# Designing a minibinder against a Verrucomicrobiae AAA family ATPase

The target is an AAA family ATPase from Verrucomicrobiae.

Target sequence: MRQCHVVSGPAGAGKSVSARQLAAELGACLIDSDIATERLVRAGLDLAGLDPDDRDSPAYKRAYRDAVYEAMFDIAVANLPQVPVVLAGPFTREGGEADWPARLEQRLGVRPVMHFVWCPPELRRERMIARGEERDRPKLRDWETYAASCREERPVWDHVYWTADL

Starting binder: MAIRVLEAEETPDEIVLIVEFRGKTYEIEYNRRYRTVPVEPSEAVDLLVELIRLVRKGGISFEKLFERLAEEAR

This is the structural model for those sequences.
């Protein structure tokens, strides 16, 4: 039986850890937005003369956001006949869209189990600093602007709720 | 508004608690390997927020918090 799980949440909340746990427990294929297309996004931003670590600007969102998610869904559809799949990504806008799990069912052929991973923004900041990841640099460079753009509200659809330890 | 611990089981891999919070019963888990806290059922948002508040107030980890809560079950 193939299952699909979607793990959402803001940067630094621990999505990757929760997604790895689920994938290990299910024997699932893990498709993480920070892994799946990362090198192509960097290469494309470099070619355009843009910051290759940008993941939050309108320019990034116009060029890549939907394309990244669609690539992840294409890979999921190709694999769901054979193995369970865990999809991990921010999905911030989609958290406010009550019909999104139904649209995912249409897109994937199976209703996914939804997960939301969250912790307070100050803890997320601390985690990003400790990790030292280059793609987090724009957020940390102007934390107040980034934090003001975040949605701290839970998704409007049913989900398993998670947090992670430091 | 206290978390009341009804049952606790500790193993090398996890700490599992059955707790009562605001008149409802929840199962919460600390996974020692992944250092995660999944909370079921999904309507348990107020419990998750309270757990986070306790960690921040106490200046401790979730692992330590769960260990202390497990001791309170006794």

All structures and outcomes here are computed, and none has been checked by experiment.

## Variant 1

What does R35M+P38V do, given that binder R35 forms a salt bridge and backbone hydrogen bonds at target D165 and L166, while P38 rests on target W162?

The modelled interface deteriorates sharply, and no reliable pose emerges. Methionine cannot form a salt bridge, a plausible cost, though either substitution could be responsible. The starting design remains the incumbent.

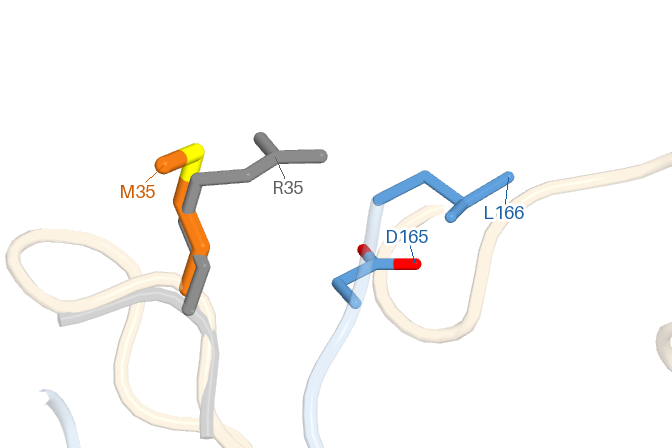
R35M, overlaid on the earlier pose, near target D165 and L166, with the old side chain gray, the new orange and target residues blue. These views use one predicted model apiece and draw its polar contacts as dashes; the text counts only contacts that most of the models share.

## Variant 2

Binder Y34 touches target Q21, P38 touches W162, L48 lies against Y161 and T163, and I18 has no steady partner. How does I18T+Y34I+P38R+L48A fare?

It underperforms badly in silico, with no dependable placement. Shrinking L48 may remove useful hydrophobic packing, but the substitutions cannot be judged separately.

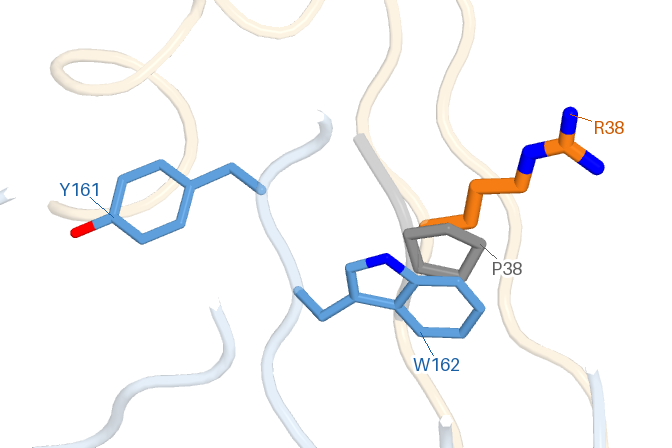
P38R, overlaid on the earlier pose, near target Y161 and W162.

## Variant 3

Binder E29 grazes target Q21, N31 rests against it, V37 pairs with T163, and V45 contacts R154 and Y161. What follows from E29L+N31A+V37T+V45L?

The variant is far inferior by the score, and its docking is uncertain. Threonine keeps valine's shape but adds polarity, one possible liability among several.

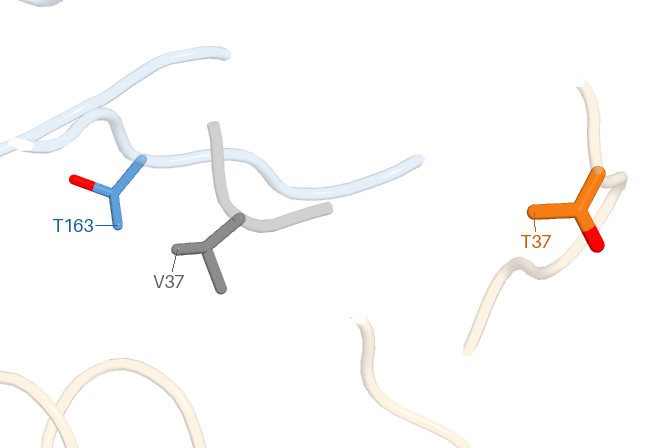
V37T, overlaid on the earlier pose, beside target T163.

## Variant 4

Binder T36, in the fourth strand, contacts target V17 and W162 and hydrogen-bonds to Q21. What is the effect of T36M?

It is predicted to impair binding severely, leaving no trustworthy pose. Methionine gives up threonine's hydroxyl and its strand-favoring branched shape, which may matter in this background.

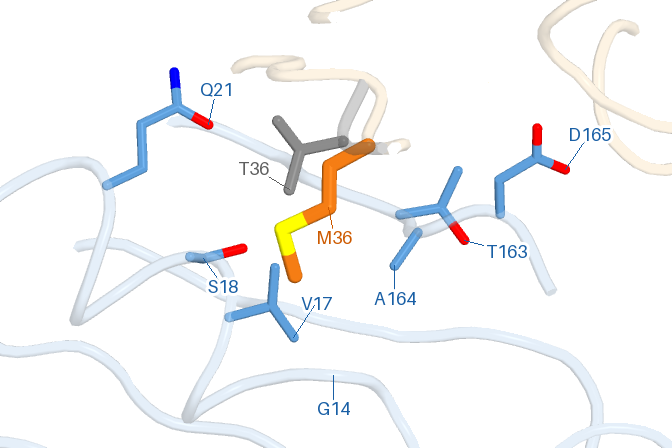
T36M, overlaid on the earlier pose, among target V17, S18, Q21 and T163.

## Variant 5

Binder V45, in the first helix, sits against target R154 and Y161. What happens with V45I?

The substitution is predicted to destabilize the complex greatly. No convincing pose remains, and the contacts do not explain why one added carbon costs so much.

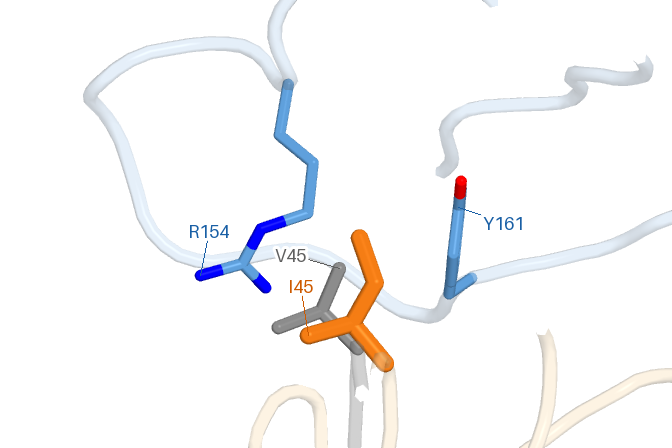
V45I beside target R154 and Y161.

## Variant 6

Further along that helix, binder I52 touches target P120. How does I52H compare?

The modelled interface improves, making this the incumbent. H52 keeps P120, reaches target L123 and hydrogen-bonds to T163. A ring that can both pack and hydrogen-bond seems to suit this partly polar patch. Elsewhere, binder A44 gains contact with target Y161, while Y30 loses D165.

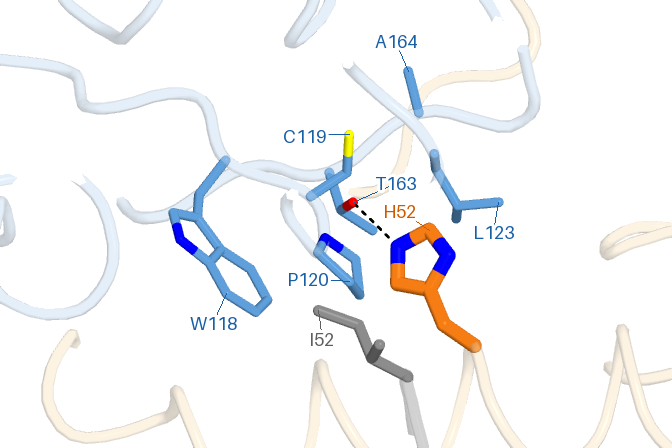
I52H near target P120, L123 and T163.

## Variant 7

With H52 in place, what does T36M do to the binder position that lies against target V17, W162 and Q21?

Again it falls far below the incumbent in silico, without a credible pose. H52 is apparently not enough to accommodate the methionine.

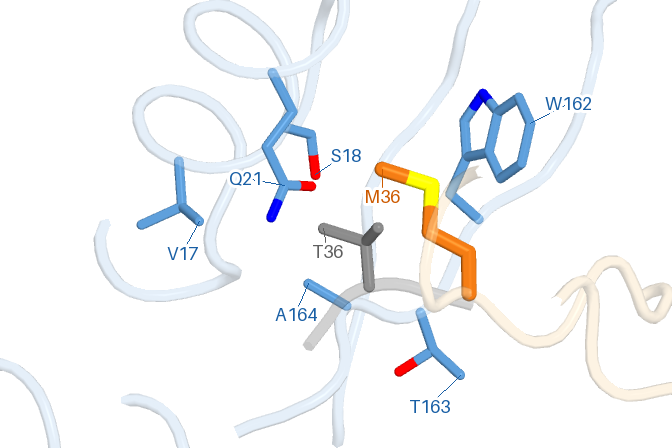
T36M among target V17, Q21 and W162.

## Variant 8

Binder R56, in the first helix, forms a salt bridge with target E126. What comes of R56Y?

Predicted binding is strongly impaired. Y56 merely brushes target L123, and binder S42 loses its hydrogen bond to target R154. The likely cause is that neutral tyrosine cannot replace the charge pairing with E126.

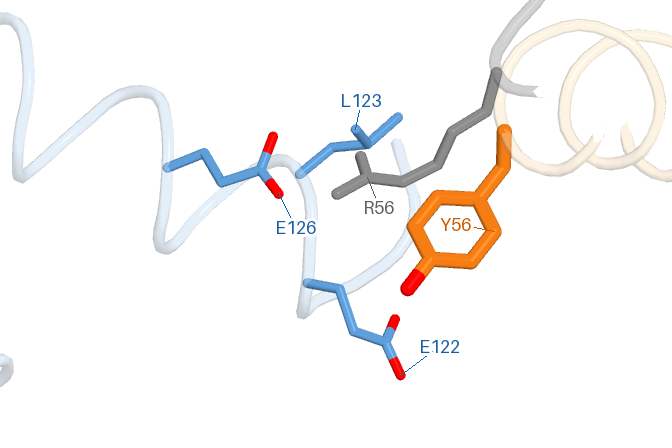
R56Y near target E122, L123 and E126.

## Variant 9

Binder N31 contacts target Q21 and V37 pairs with T163, while E43 and S61 only skim R154 and D165, respectively. How does N31S+V37I+E43R+S61F perform?

By the score it is much inferior, and its placement is unresolved. R43 might repel target R154, but no substitution is tested alone.

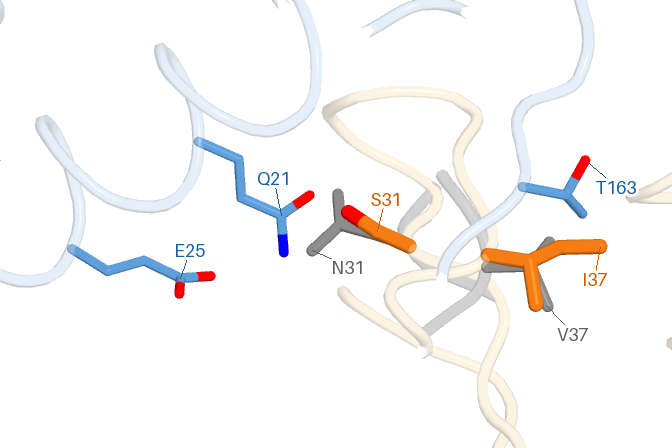
V37I and N31S, overlaid on the earlier pose, near target Q21, E25 and T163.

## Variant 10

Binder T36 contacts target V17, Q21 and W162, and P38 also rests on W162. What does T36M+P38R produce?

The pair is predicted to stabilize the complex and becomes the incumbent. M36 gives up the Q21 hydrogen bond but spreads across target V17, S18, W162, T163 and A164. R38 lies along target V160 and W162 and forms a salt bridge with E25.

Only P38R separates this from variant 7, so arginine rescues the methionine design, perhaps through added contacts or by freeing the strand from proline's constraint. Whether R38 would help without M36 is unknown.

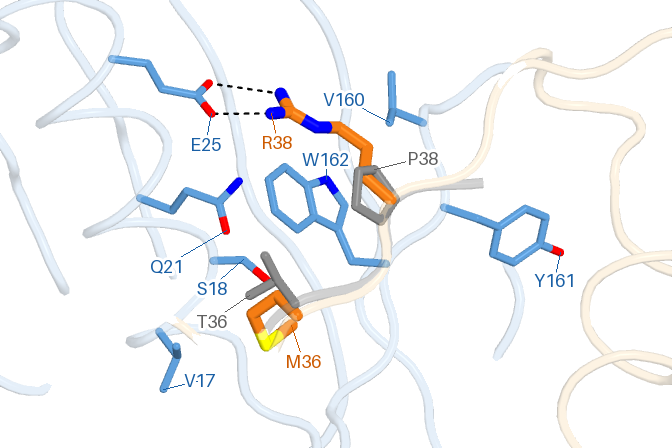
T36M and P38R near target V17, S18, E25, V160 and W162.

## Variant 11

Binder Y34 now spans target V17, R20 and Q21, while H52 touches C119 and P120 and hydrogen-bonds to T163. What is the result of Y34L+H52I?

The modelled interface deteriorates markedly, and the binder shifts. L34 lands on target L22, E25 and W162, while I52 touches P120 and L123 without the hydrogen bond. Losing either ring could have loosened the original arrangement.

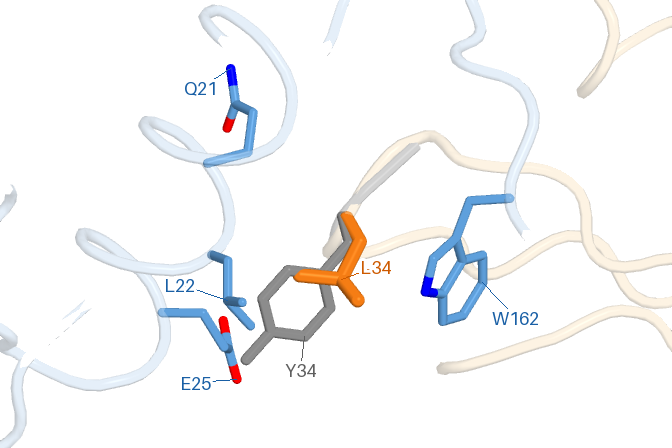
Y34L near target Q21, L22, E25 and W162, with the old binder overlaid on the new pose.

## Variant 12

Binder E29 sits close to target E25, another negative charge. What does E29H change?

The score is essentially level, and the incumbent stays. H29 has no persistent target contact. The repulsion disappears, but so does binder R38's salt bridge to E25, so the effects may cancel.

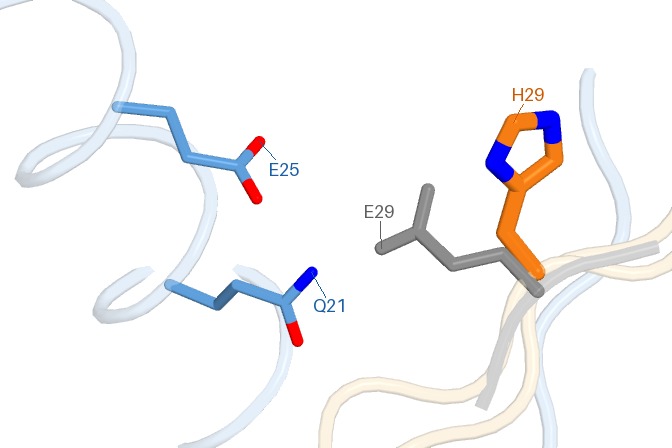
E29H near target Q21 and E25.

## Variant 13

Binder R38 engages target E25, V160 and W162, E40 touches V160, S42 meets D158 and H159, and I60 grazes L166. How does R38Q+E40N+S42G+I60L do?

It underperforms heavily in silico and yields no reliable pose. Glutamine lacks R38's charge and glycine lacks S42's hydroxyl, and either loss might contribute.

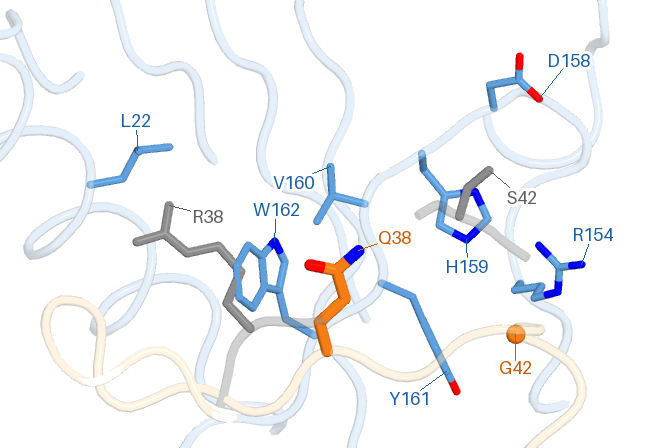
R38Q and S42G near target D158, H159, V160 and W162.

## Variant 14

Binder N31, in the third strand, lies against target Q21. What does N31Y bring?

The complex is predicted to be greatly destabilized. Y31 contacts target W162 instead, and binder Y34 leaves R20 and Q21 for E25. The bulky ring probably displaces this region from its seat on the target helix.

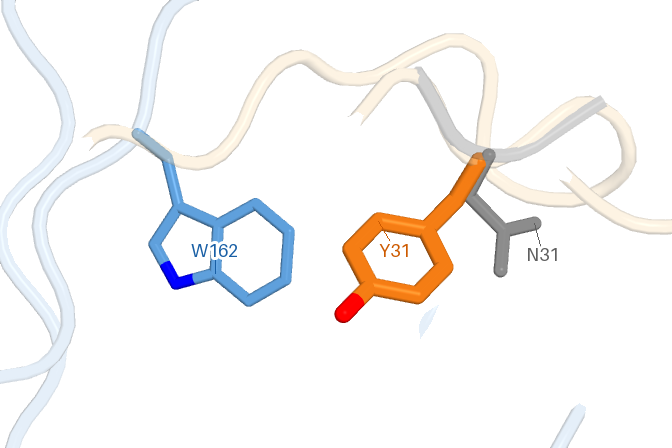
N31Y beside target W162, with the old binder overlaid on the new pose.

## Variant 15

Binder E63, in the second helix, makes a backbone hydrogen bond to target D165. What is the effect of E63D?

Predicted binding hardly changes, and the substitution is not kept. D63 has no steady partner, and binder Y30 and R35 also lose hydrogen bonds to D165, suggesting some tolerance at this end of the interface.

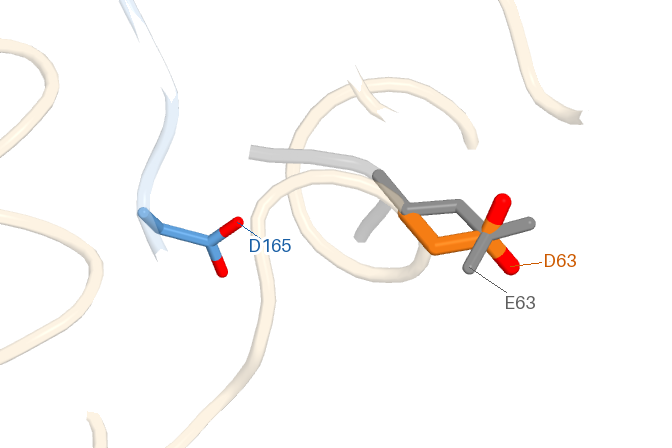
E63D near target D165.

## Variant 16

Binder E40 touches target V160 and V45 contacts R154 and Y161, while P41 and V49 have no stable partners. Where does E40T+P41N+V45I+V49R stand?

It outperforms the incumbent in silico and replaces it. I45 keeps valine's partners and adds target W118, which R49 also contacts. T40 and N41 only brush the target around H159.

Fuller coverage of the W118 ring may explain the gain, but no substitution can take sole credit. V45I alone did poorly in variant 5, so its effect appears to depend on its surroundings.

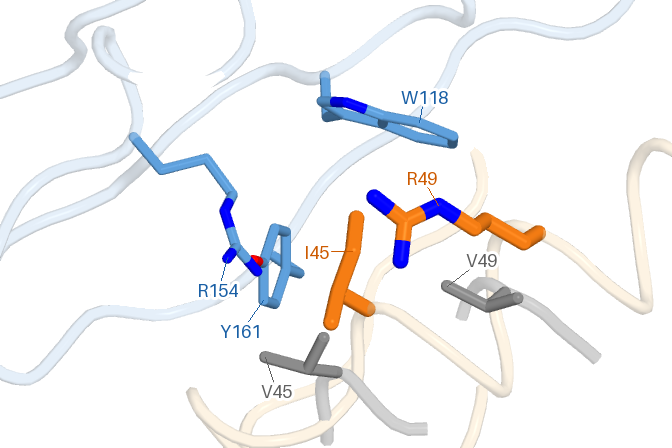
V45I and V49R beside target W118, R154 and Y161.

## Variant 17

Binder V37 pairs with target T163, R38 engages E25, V160 and W162, N41 skims H159 and Y161, and F62 covers T163 through D165. What follows from V37Y+R38L+N41V+F62N?

The modelled interface deteriorates drastically, with no dependable docking. Crowding by Y37, loss of R38's charge and removal of F62's ring are all possible causes.

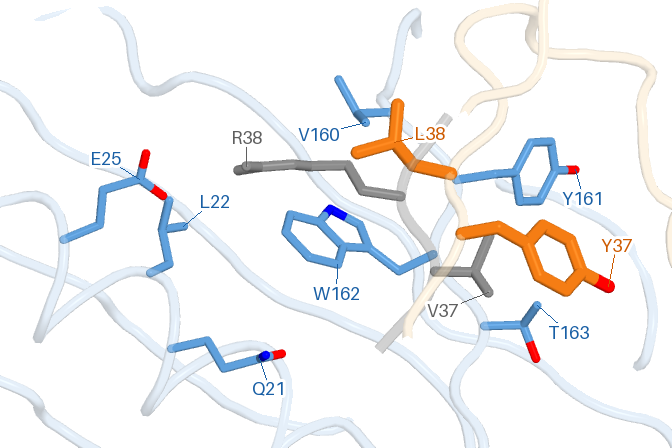
R38L and V37Y near target E25, W162 and T163.

## Variant 18

Binder R38 bridges to target E25, V39 pairs with Y161 through the backbone, L48 touches W118 and Y161, and R49 touches W118. How does R38N+V39E+L48V+R49K fare?

It is far inferior by the score, and its pose is uncertain. Shorter side chains at 38 and 48 may leave gaps, and E39 puts charge into the pairing strand, though their effects cannot be separated.

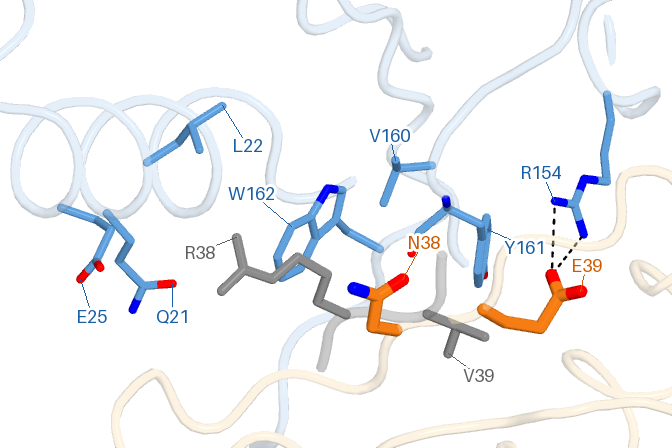
R38N and V39E near target E25, V160, Y161 and W162.

## What the predictions favor

The best design is variant 16, carrying T36M+P38R+E40T+P41N+V45I+V49R+I52H. Its modelled interface is confident and far superior to the start by the score.

Final binder: MAIRVLEAEETPDEIVLIVEFRGKTYEIEYNRRYRMVRVTNSEAIDLLRELHRLVRKGGISFEKLFERLAEEAR

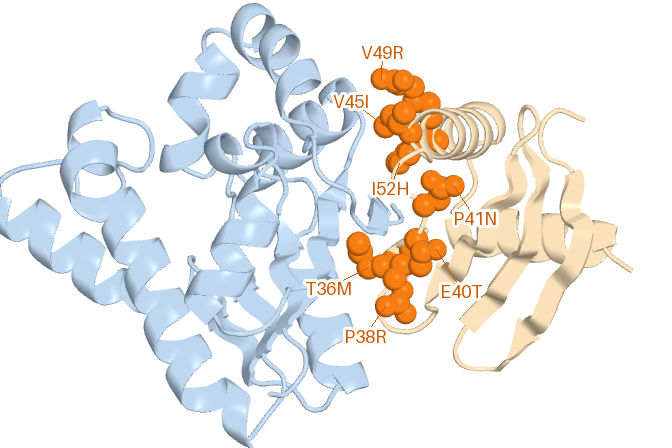
The final complex, with the target pale blue, the binder pale orange and side chains that differ from the start as orange spheres.

The predictions favor a binder strand whose R35, V37 and V39 pair through the backbone with target D165, T163 and Y161. Along it, they favor a long, nonpolar M36 against target V17 and W162, provided R38 accompanies it, reaching across W162 toward E25.

On the binder's first helix, the preferred pattern is hydrophobic I45 and L48 against target W118 and Y161, a long R49 over W118, a hydrogen-bonding H52 at T163 and a positive R56 opposite E126. At the edges, the best model keeps binder N31 and aromatic Y34 at target Q21, polar S42 at D158, and aromatic F62 near A164.

The clearest things to avoid are a bulky ring at binder position 31, replacing R56 with tyrosine, and introducing M36 or I45 alone. Replacing R35, V37, R38 or L48 also looks risky, although that evidence comes only from combined substitutions.